# Minibinder designs against a DUF4738 domain-containing protein from Prevotellaceae

Target sequence: MKNHNGDVLKLVKSMEPDKEKAFKIEKPQLPIVTHDLKKDTVVVYNSVRYHCYIAVNPTTYKVIKYSYNDDGVKVESVYYDNIIHISVFNGTKKLYSRDFNKRMYSRFVPDGFLSQAILSNIEFDSVDSKGFHFNTIICVPDGASCYLLDTRISFDGKMSMELIEY

Starting binder sequence: QRNRFFMSIVFPNADPKGRLTAEDVIEVMRELVEEYPDNREIQELYRRYKEILIEFGPGMDRDDLISLLVRFIRQNRRLREQ

Predicted complex (target, then binder):
């Protein structure tokens, strides 16, 4: 039950671009891919330090997926949805704090898809002049389809959403 | 054309009953970059992600694969916008 320490895996060595003579990346680099349900990301923008906290909270809300096995028998697969928390801090100042569920994205994700999908993940992407950008991933569980959205938190604590364009 | 951006990712060669694979992700990435054959930065981004997926992809679960694809999509978009 070690919820705090998560299973964050730091297997990737940082690139050191300021050492041009040390460009020997002799081993394949494993990207940073985290499986933790809680993440604290530290970012610096315009010399100001921020913390972006994300917590994935599994729920008991079920999504049921029906299929047929090789014998033609109907099989039910049960998947559980998530509620995902985002908060953003500058030091002790809370700039934003809210829990997200899949239904909050209904302006962008059709109801037919949402009914079969779960809020799979939210992960930090970047910070720019418009604020903090998070990747929201809403997928049919064990399926081939996902909606991707940019959940953006401005520096004055306002939230917006838009589809991620390819 | 801008109004033609897709609202969801579809993996065109994925087995609908099977697990998402690194190859499925590579195919989506390839389709995304084929419109920019002369953009060396985009082609290099694709090459690097493809190498990662070939080397480490068999050990990645579905969430890992999708996370990498999303990360690629955002970086590809930024390179297109300079």
């Amino acid at each position: 039950m070690k919820n705090h320490n998560g299973d964050v895996l730091k297997l990737v060595k940082s690139m050191e671009p300021d050492k041009e003579k040390a460009f020997k990346i002799e081993k394949p680099q494993l990207p940073i891919v985290t499986h933790d349900l809680k993440k604290d990301t530290v970012v610096v923008y315009n010399s100001v330090r921020y913390h972006c906290y994300i917590a994935v909270n599994p729920t008991t809300y079920k999504v049921i997926k029906y299929s047929y096995n090789d014998d033609g028998v109907k099989v039910e697969s049960v998947y559980y949805d998530n509620i995902i928390h985002i908060s953003v801090f500058n030091g002790t100042k809370k700039l934003y704090s809210r829990d997200f569920n899949k239904r909050m994205y209904s302006r962008f994700v059709p109801d037919g898809f949402l009914s079969q999908a779960i809020l799979s993940n939210i992960e930090f992407d970047s910070v720019d002049s418009k604020g903090f950008h998070f990747n929201t991933i809403i997928c049919v569980p064990d399926g081939a389809s996902c909606y991707l959205l940019d959940t953006r938190i401005s520096f004055d604590g306002k939230m917006s959403m838009e589809l991620i364009e390819y | 054309q801008r109004n033609r951006f897709f609202m969801s990712i579809v993996f065109p060669n994925a087995d609908p009953k099977g697990r998402l694979t690194a190859e499925d992700v590579i195919e989506v990435m390839r389709e995304l970059v084929e419109e920019y054959p002369d953009n060396r930065e985009i082609q290099e981004l694709y090459r690097r992600y493809k190498e990662i997926l070939i080397e480490f992809g068999p050990g990645m679960d579905r969430d890992d694969l999708i996370s990498l694809l999303v990360r690629f999509i955002r970086q590809n978009r930024r390179l297109r916008e300079q």

All structures and outcomes below were computed, and none was tested experimentally.

## 1. F5G, I9L and R48I

Changing the starting binder by F5G, I9L and R48I left predicted affinity about the same. G5 formed backbone hydrogen bonds with target L148 and I164, while strand residue 9 switched its backbone partner from target C146 to A144 and lost its packing. I48 reached target I25, but the binder shifted and other helix 2 contacts disappeared. Gains and losses may have cancelled, and the starting design remained the reference.

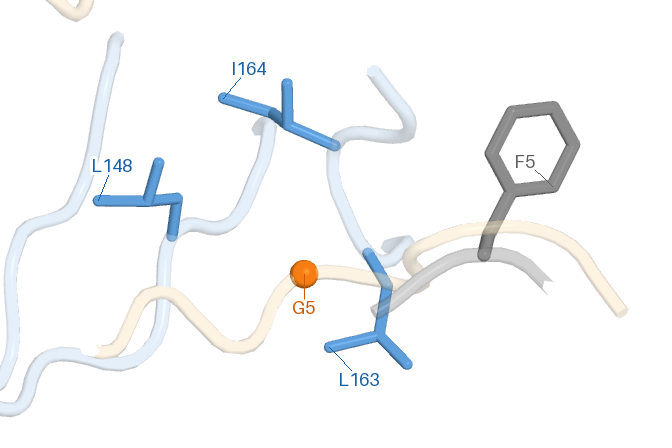
F5G near target L148, L163 and I164, with the old binder laid onto the new pose (old side chain gray, new orange, target blue). The close-ups each come from a single predicted structure, whose polar contacts are dashed; the text counts only contacts that most of the models share.

## 2. S67L, L68E and I73V

Together, S67L, L68E and I73V were predicted to weaken binding. In helix 3, L67 exchanged a hydrogen bond to target E123 for packing on N121, E123 and I137. Charged E68 lost leucine's nonpolar contact with target P31, while V73 still touched target Y166. The lost interactions may have outweighed the new packing.

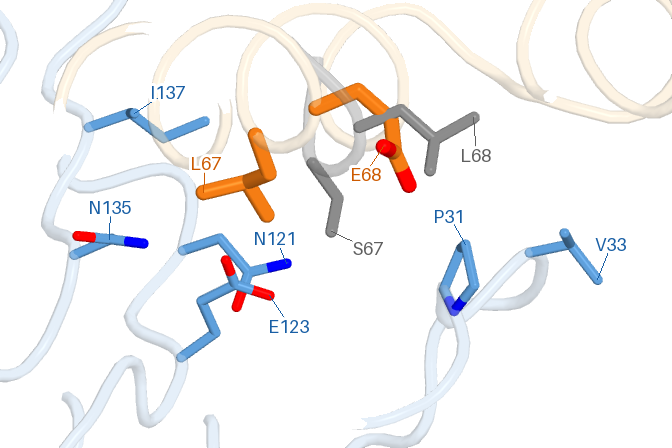
S67L and L68E with target P31, N121, E123 and I137.

## 3. I66V, R74Y and R78Y

With I66V, R74Y and R78Y, the modelled interface deteriorated sharply, and no reliable pose emerged. In the reference, I66 lay against target I137, R74 formed salt bridges with target D125 and D150, and R78 also paired with D125. Tyrosine cannot supply the positive charge that suits this acidic patch, a plausible cause of the decline.

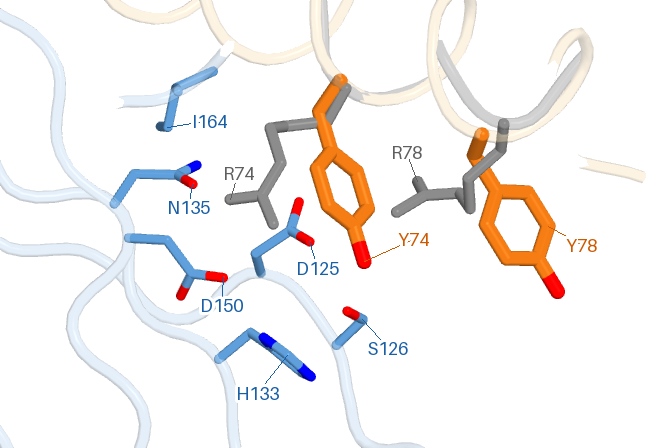
R74Y and R78Y overlaid on the reference pose, near target D125, N135 and D150.

## 4. R62Q, V70T and R74E

R62Q, V70T and R74E lowered predicted affinity steeply, leaving the binder's placement uncertain. R62 had hydrogen-bonded to the target backbone at V140 and G143, and V70 had packed on target N135, I137 and L148. Threonine added polarity at that largely nonpolar site, and E74 would probably repel the target's aspartates. These effects could not be separated.

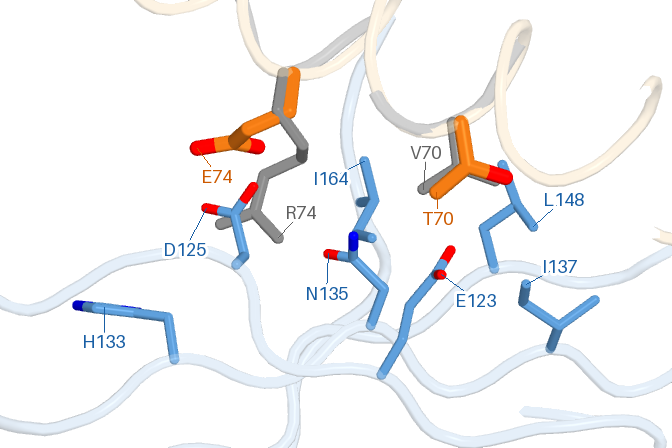
R74E and V70T overlaid on the reference pose, near target D125, N135, I137 and L148.

## 5. I9V, E55K and R78T

The design carrying I9V, E55K and R78T was predicted to bind worse. V9 preserved isoleucine's contacts, but K55 no longer touched target P28, and T78 lost the salt bridge to target D125. Binder F56 also left target residues 28–30 as the pose moved. No single loss clearly explained the result.

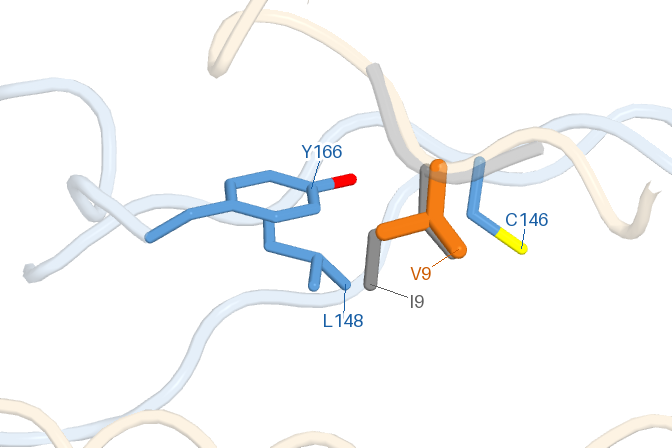
I9V beside target C146, L148 and Y166.

## 6. F5N, M7G and I9L

F5N, M7G and I9L were predicted to strengthen binding. N5 hydrogen-bonded to the backbone of target Y166, which phenylalanine had only grazed. G7 gave up methionine's packing on target L163 for backbone hydrogen bonds with L148 and I164, perhaps helped by glycine's flexibility. L9 kept its backbone bond to target C146, unlike in design 1, and packed on C146 and L148. Longer backbone pairing may have driven the gain. This design became the reference.

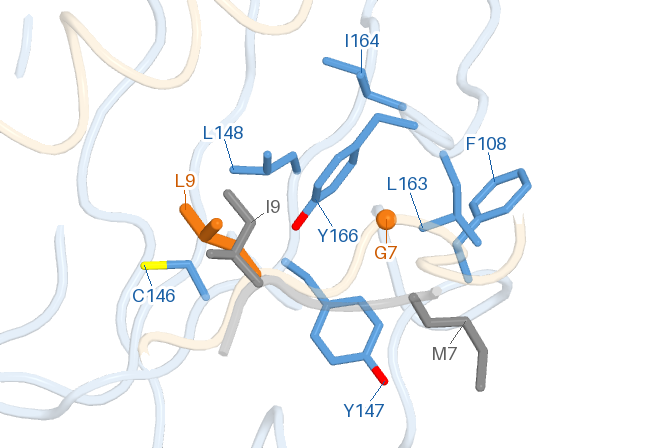
M7G and I9L with target C146, L148, L163 and I164.

## 7. L32M, S67Q and R71D

Predicted affinity fell markedly with L32M, S67Q and R71D. M32 still packed on target Y166, and Q67 retained the hydrogen bond to target E123. D71, however, lost arginine's salt bridge with E123 and its bond to the target's I32 backbone, and sat near the like-charged target D125. The charge reversal was the likeliest cause.

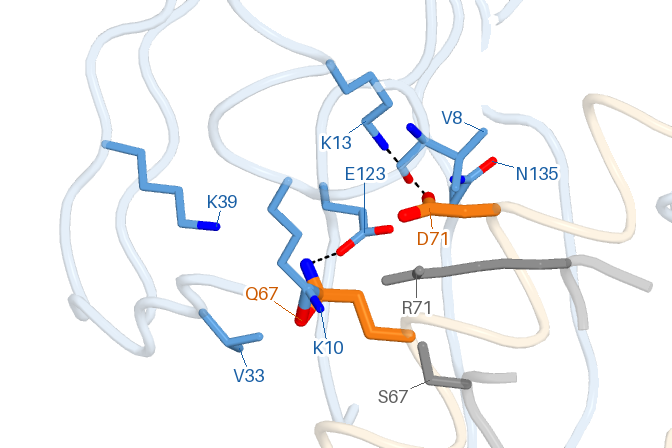
R71D and S67Q with target V33, K39, E123 and N135.

## 8. R62E, L68R and R74E

R62E, L68R and R74E were predicted to weaken binding greatly, and gave no dependable pose. Both arginines had touched target aspartates, R62 at D142 and R74 at D125 and D150, so glutamates probably introduced repulsion. R68 added charge where leucine had met target P31. Every replacement of R74 had accompanied a large decline, though always alongside other changes.

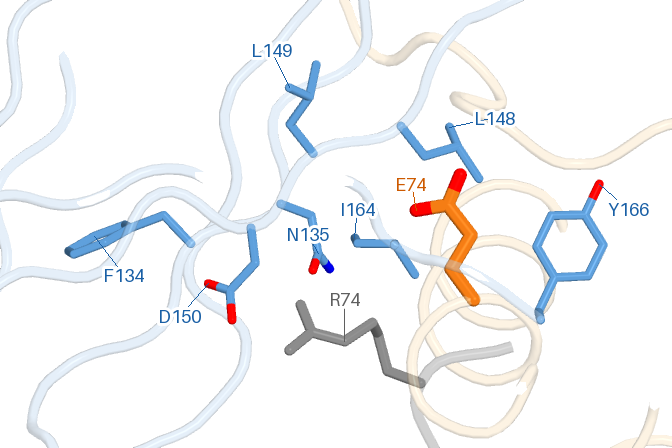
R74E overlaid on the reference pose, near target N135, D150 and I164.

## 9. F11L, D61N and V70S

The modelled interface deteriorated with F11L, D61N and V70S. L11 kept its contacts with target A144, and N61, like aspartate, only brushed target H35. Small, polar S70 retained target L148 but lost N135 and I137, suggesting an underfilled site. Binder G7 also lost its backbone bonds.

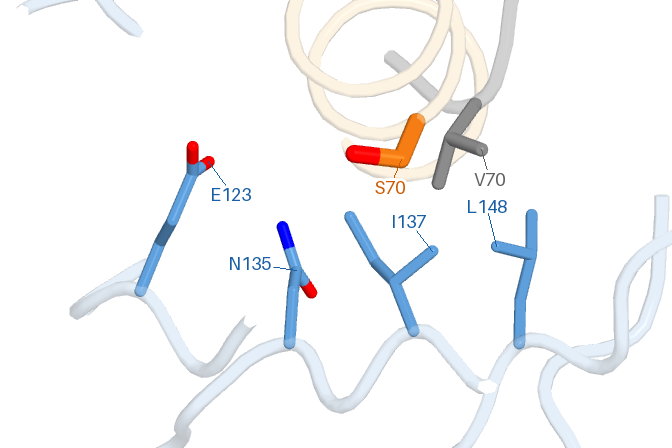
V70S with target N135, I137 and L148.

## 10. R48L, I66A and I73V

Combining R48L, I66A and I73V gave a design predicted to bind far worse. Alanine scarcely reached target I137 and C146, where I66 had packed, which probably left a gap. L48 made only marginal contact with target P28, and V73 stayed on target Y166. The binder shifted, and its F11 lost the backbone bond to target A144.

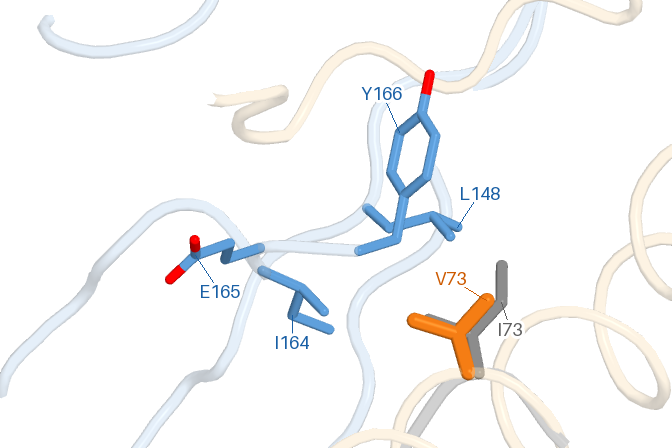
I73V near target L148, I164 and Y166.

## 11. F6L and V10H

Predicted affinity rose with F6L and V10H. L6 packed on target E165 as phenylalanine had. V10 had made little contact, whereas H10 hydrogen-bonded to target S145 and the backbone of A144. Histidine's polar ring was thus the more likely contributor, although it was not tested alone. Both changes entered the reference.

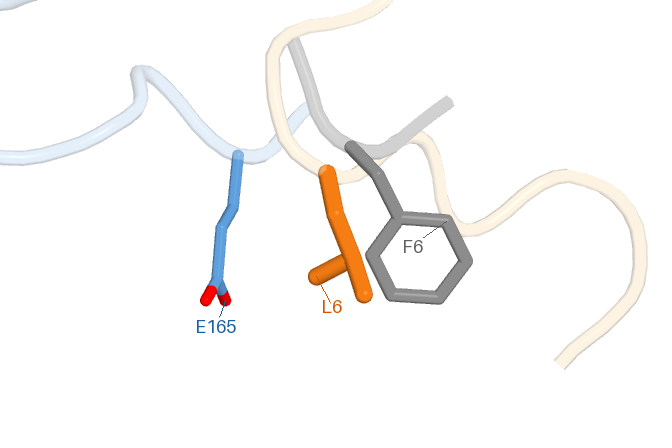
F6L beside target E165.

## 12. S8F, D63Q and R77I

S8F, D63Q and R77I improved the modelled interface. The large ring of F8 extended packing from target Y147 to F113 and S145, a partly aromatic surface, while preserving the backbone bond to Y166. Q63 reached target H35, where aspartate had lacked a stable partner. I77 traded arginine's contacts with target E165 for packing on Y166. The added packing plausibly explained the gain, and this design became the reference.

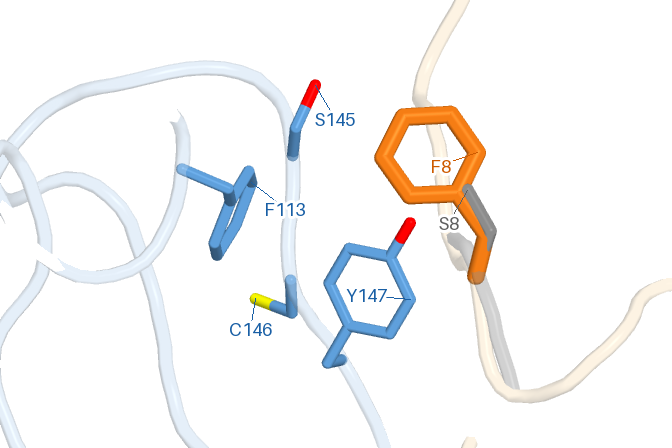
S8F with target F113, S145 and Y147.

## 13. D64E and R78H

D64E and R78H made little difference to predicted binding. E64 lost the hydrogen bond to target H35, and H78 lost arginine's bonds to target D125 and S126. These helix 3 contacts therefore appeared dispensable, and the reference was retained.

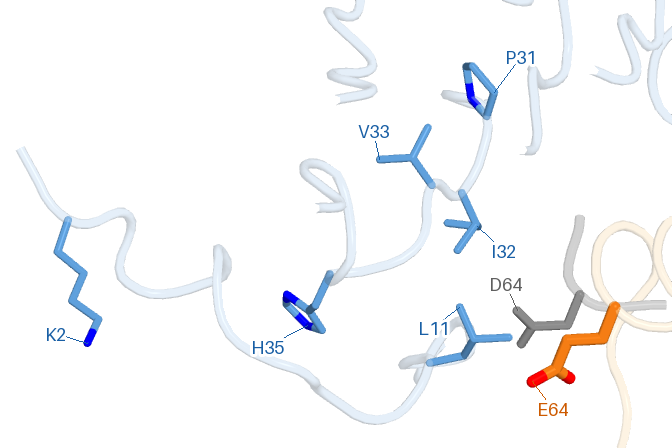
D64E near target P31, V33 and H35.

## 14. R48F and L68M

With R48F and L68M, the design was predicted to bind about as well as the reference. Neither position held a lasting target contact before or after, consistent with the lack of effect. The changes were not kept.

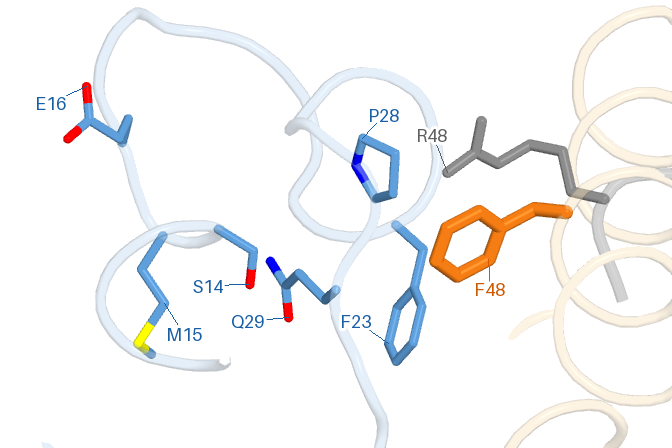
R48F with target F23, P28 and Q29.

## 15. R4K, Q63K and V70I

Predicted affinity held steady after R4K, Q63K and V70I. K4 gained a salt bridge with target E165, and residue 63 moved from target H35 to N121. I70 kept all of valine's partners, suggesting room for a slightly larger nonpolar group, although binder I66 lost contact with target I137. The reference stood.

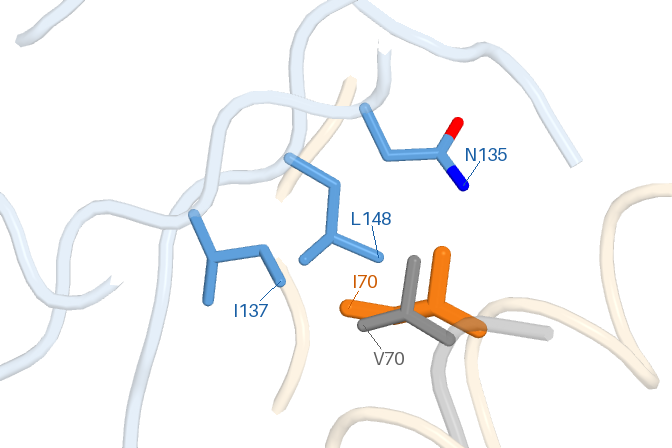
V70I with target N135, I137 and L148.

## What the predictions favored

Design 12 was the best overall and was predicted to bind far better than the start, with a confidently modelled interface. It carried F5N, F6L, M7G, S8F, I9L, V10H, D63Q and R77I.

Final binder sequence: QRNRNLGFLHFPNADPKGRLTAEDVIEVMRELVEEYPDNREIQELYRRYKEILIEFGPGMDRQDLISLLVRFIRQNIRLREQ

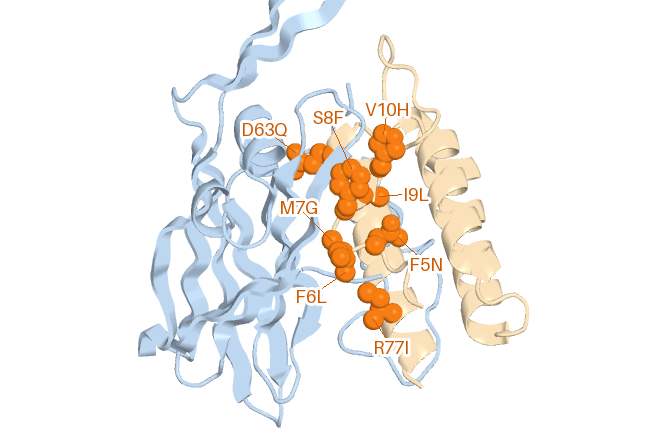
The final complex, with the target pale blue, the binder pale orange and changed side chains as orange spheres.

Because changes came in groups, preferences at single positions remained inferences. The predictions favored binder residues 7–11 pairing through their backbone with target A144, C146, L148 and I164, using glycine at 7, an aromatic ring at 8, a nonpolar side chain at 9 and a hydrogen-bonding one at 10.

On helix 3, they favored isoleucine at 66 and valine or isoleucine at 70 against the target surface around I137 and L148, with isoleucines at 73 and 77 on target Y166. Arginine was preferred at 62, 71 and 74, above all at 74 between target D125 and D150. Binder positions 48, 64, 68 and 78 tolerated some substitutions. The changes to avoid, on these predictions, were acidic residues in place of those three arginines and smaller or polar side chains at 66 and 70.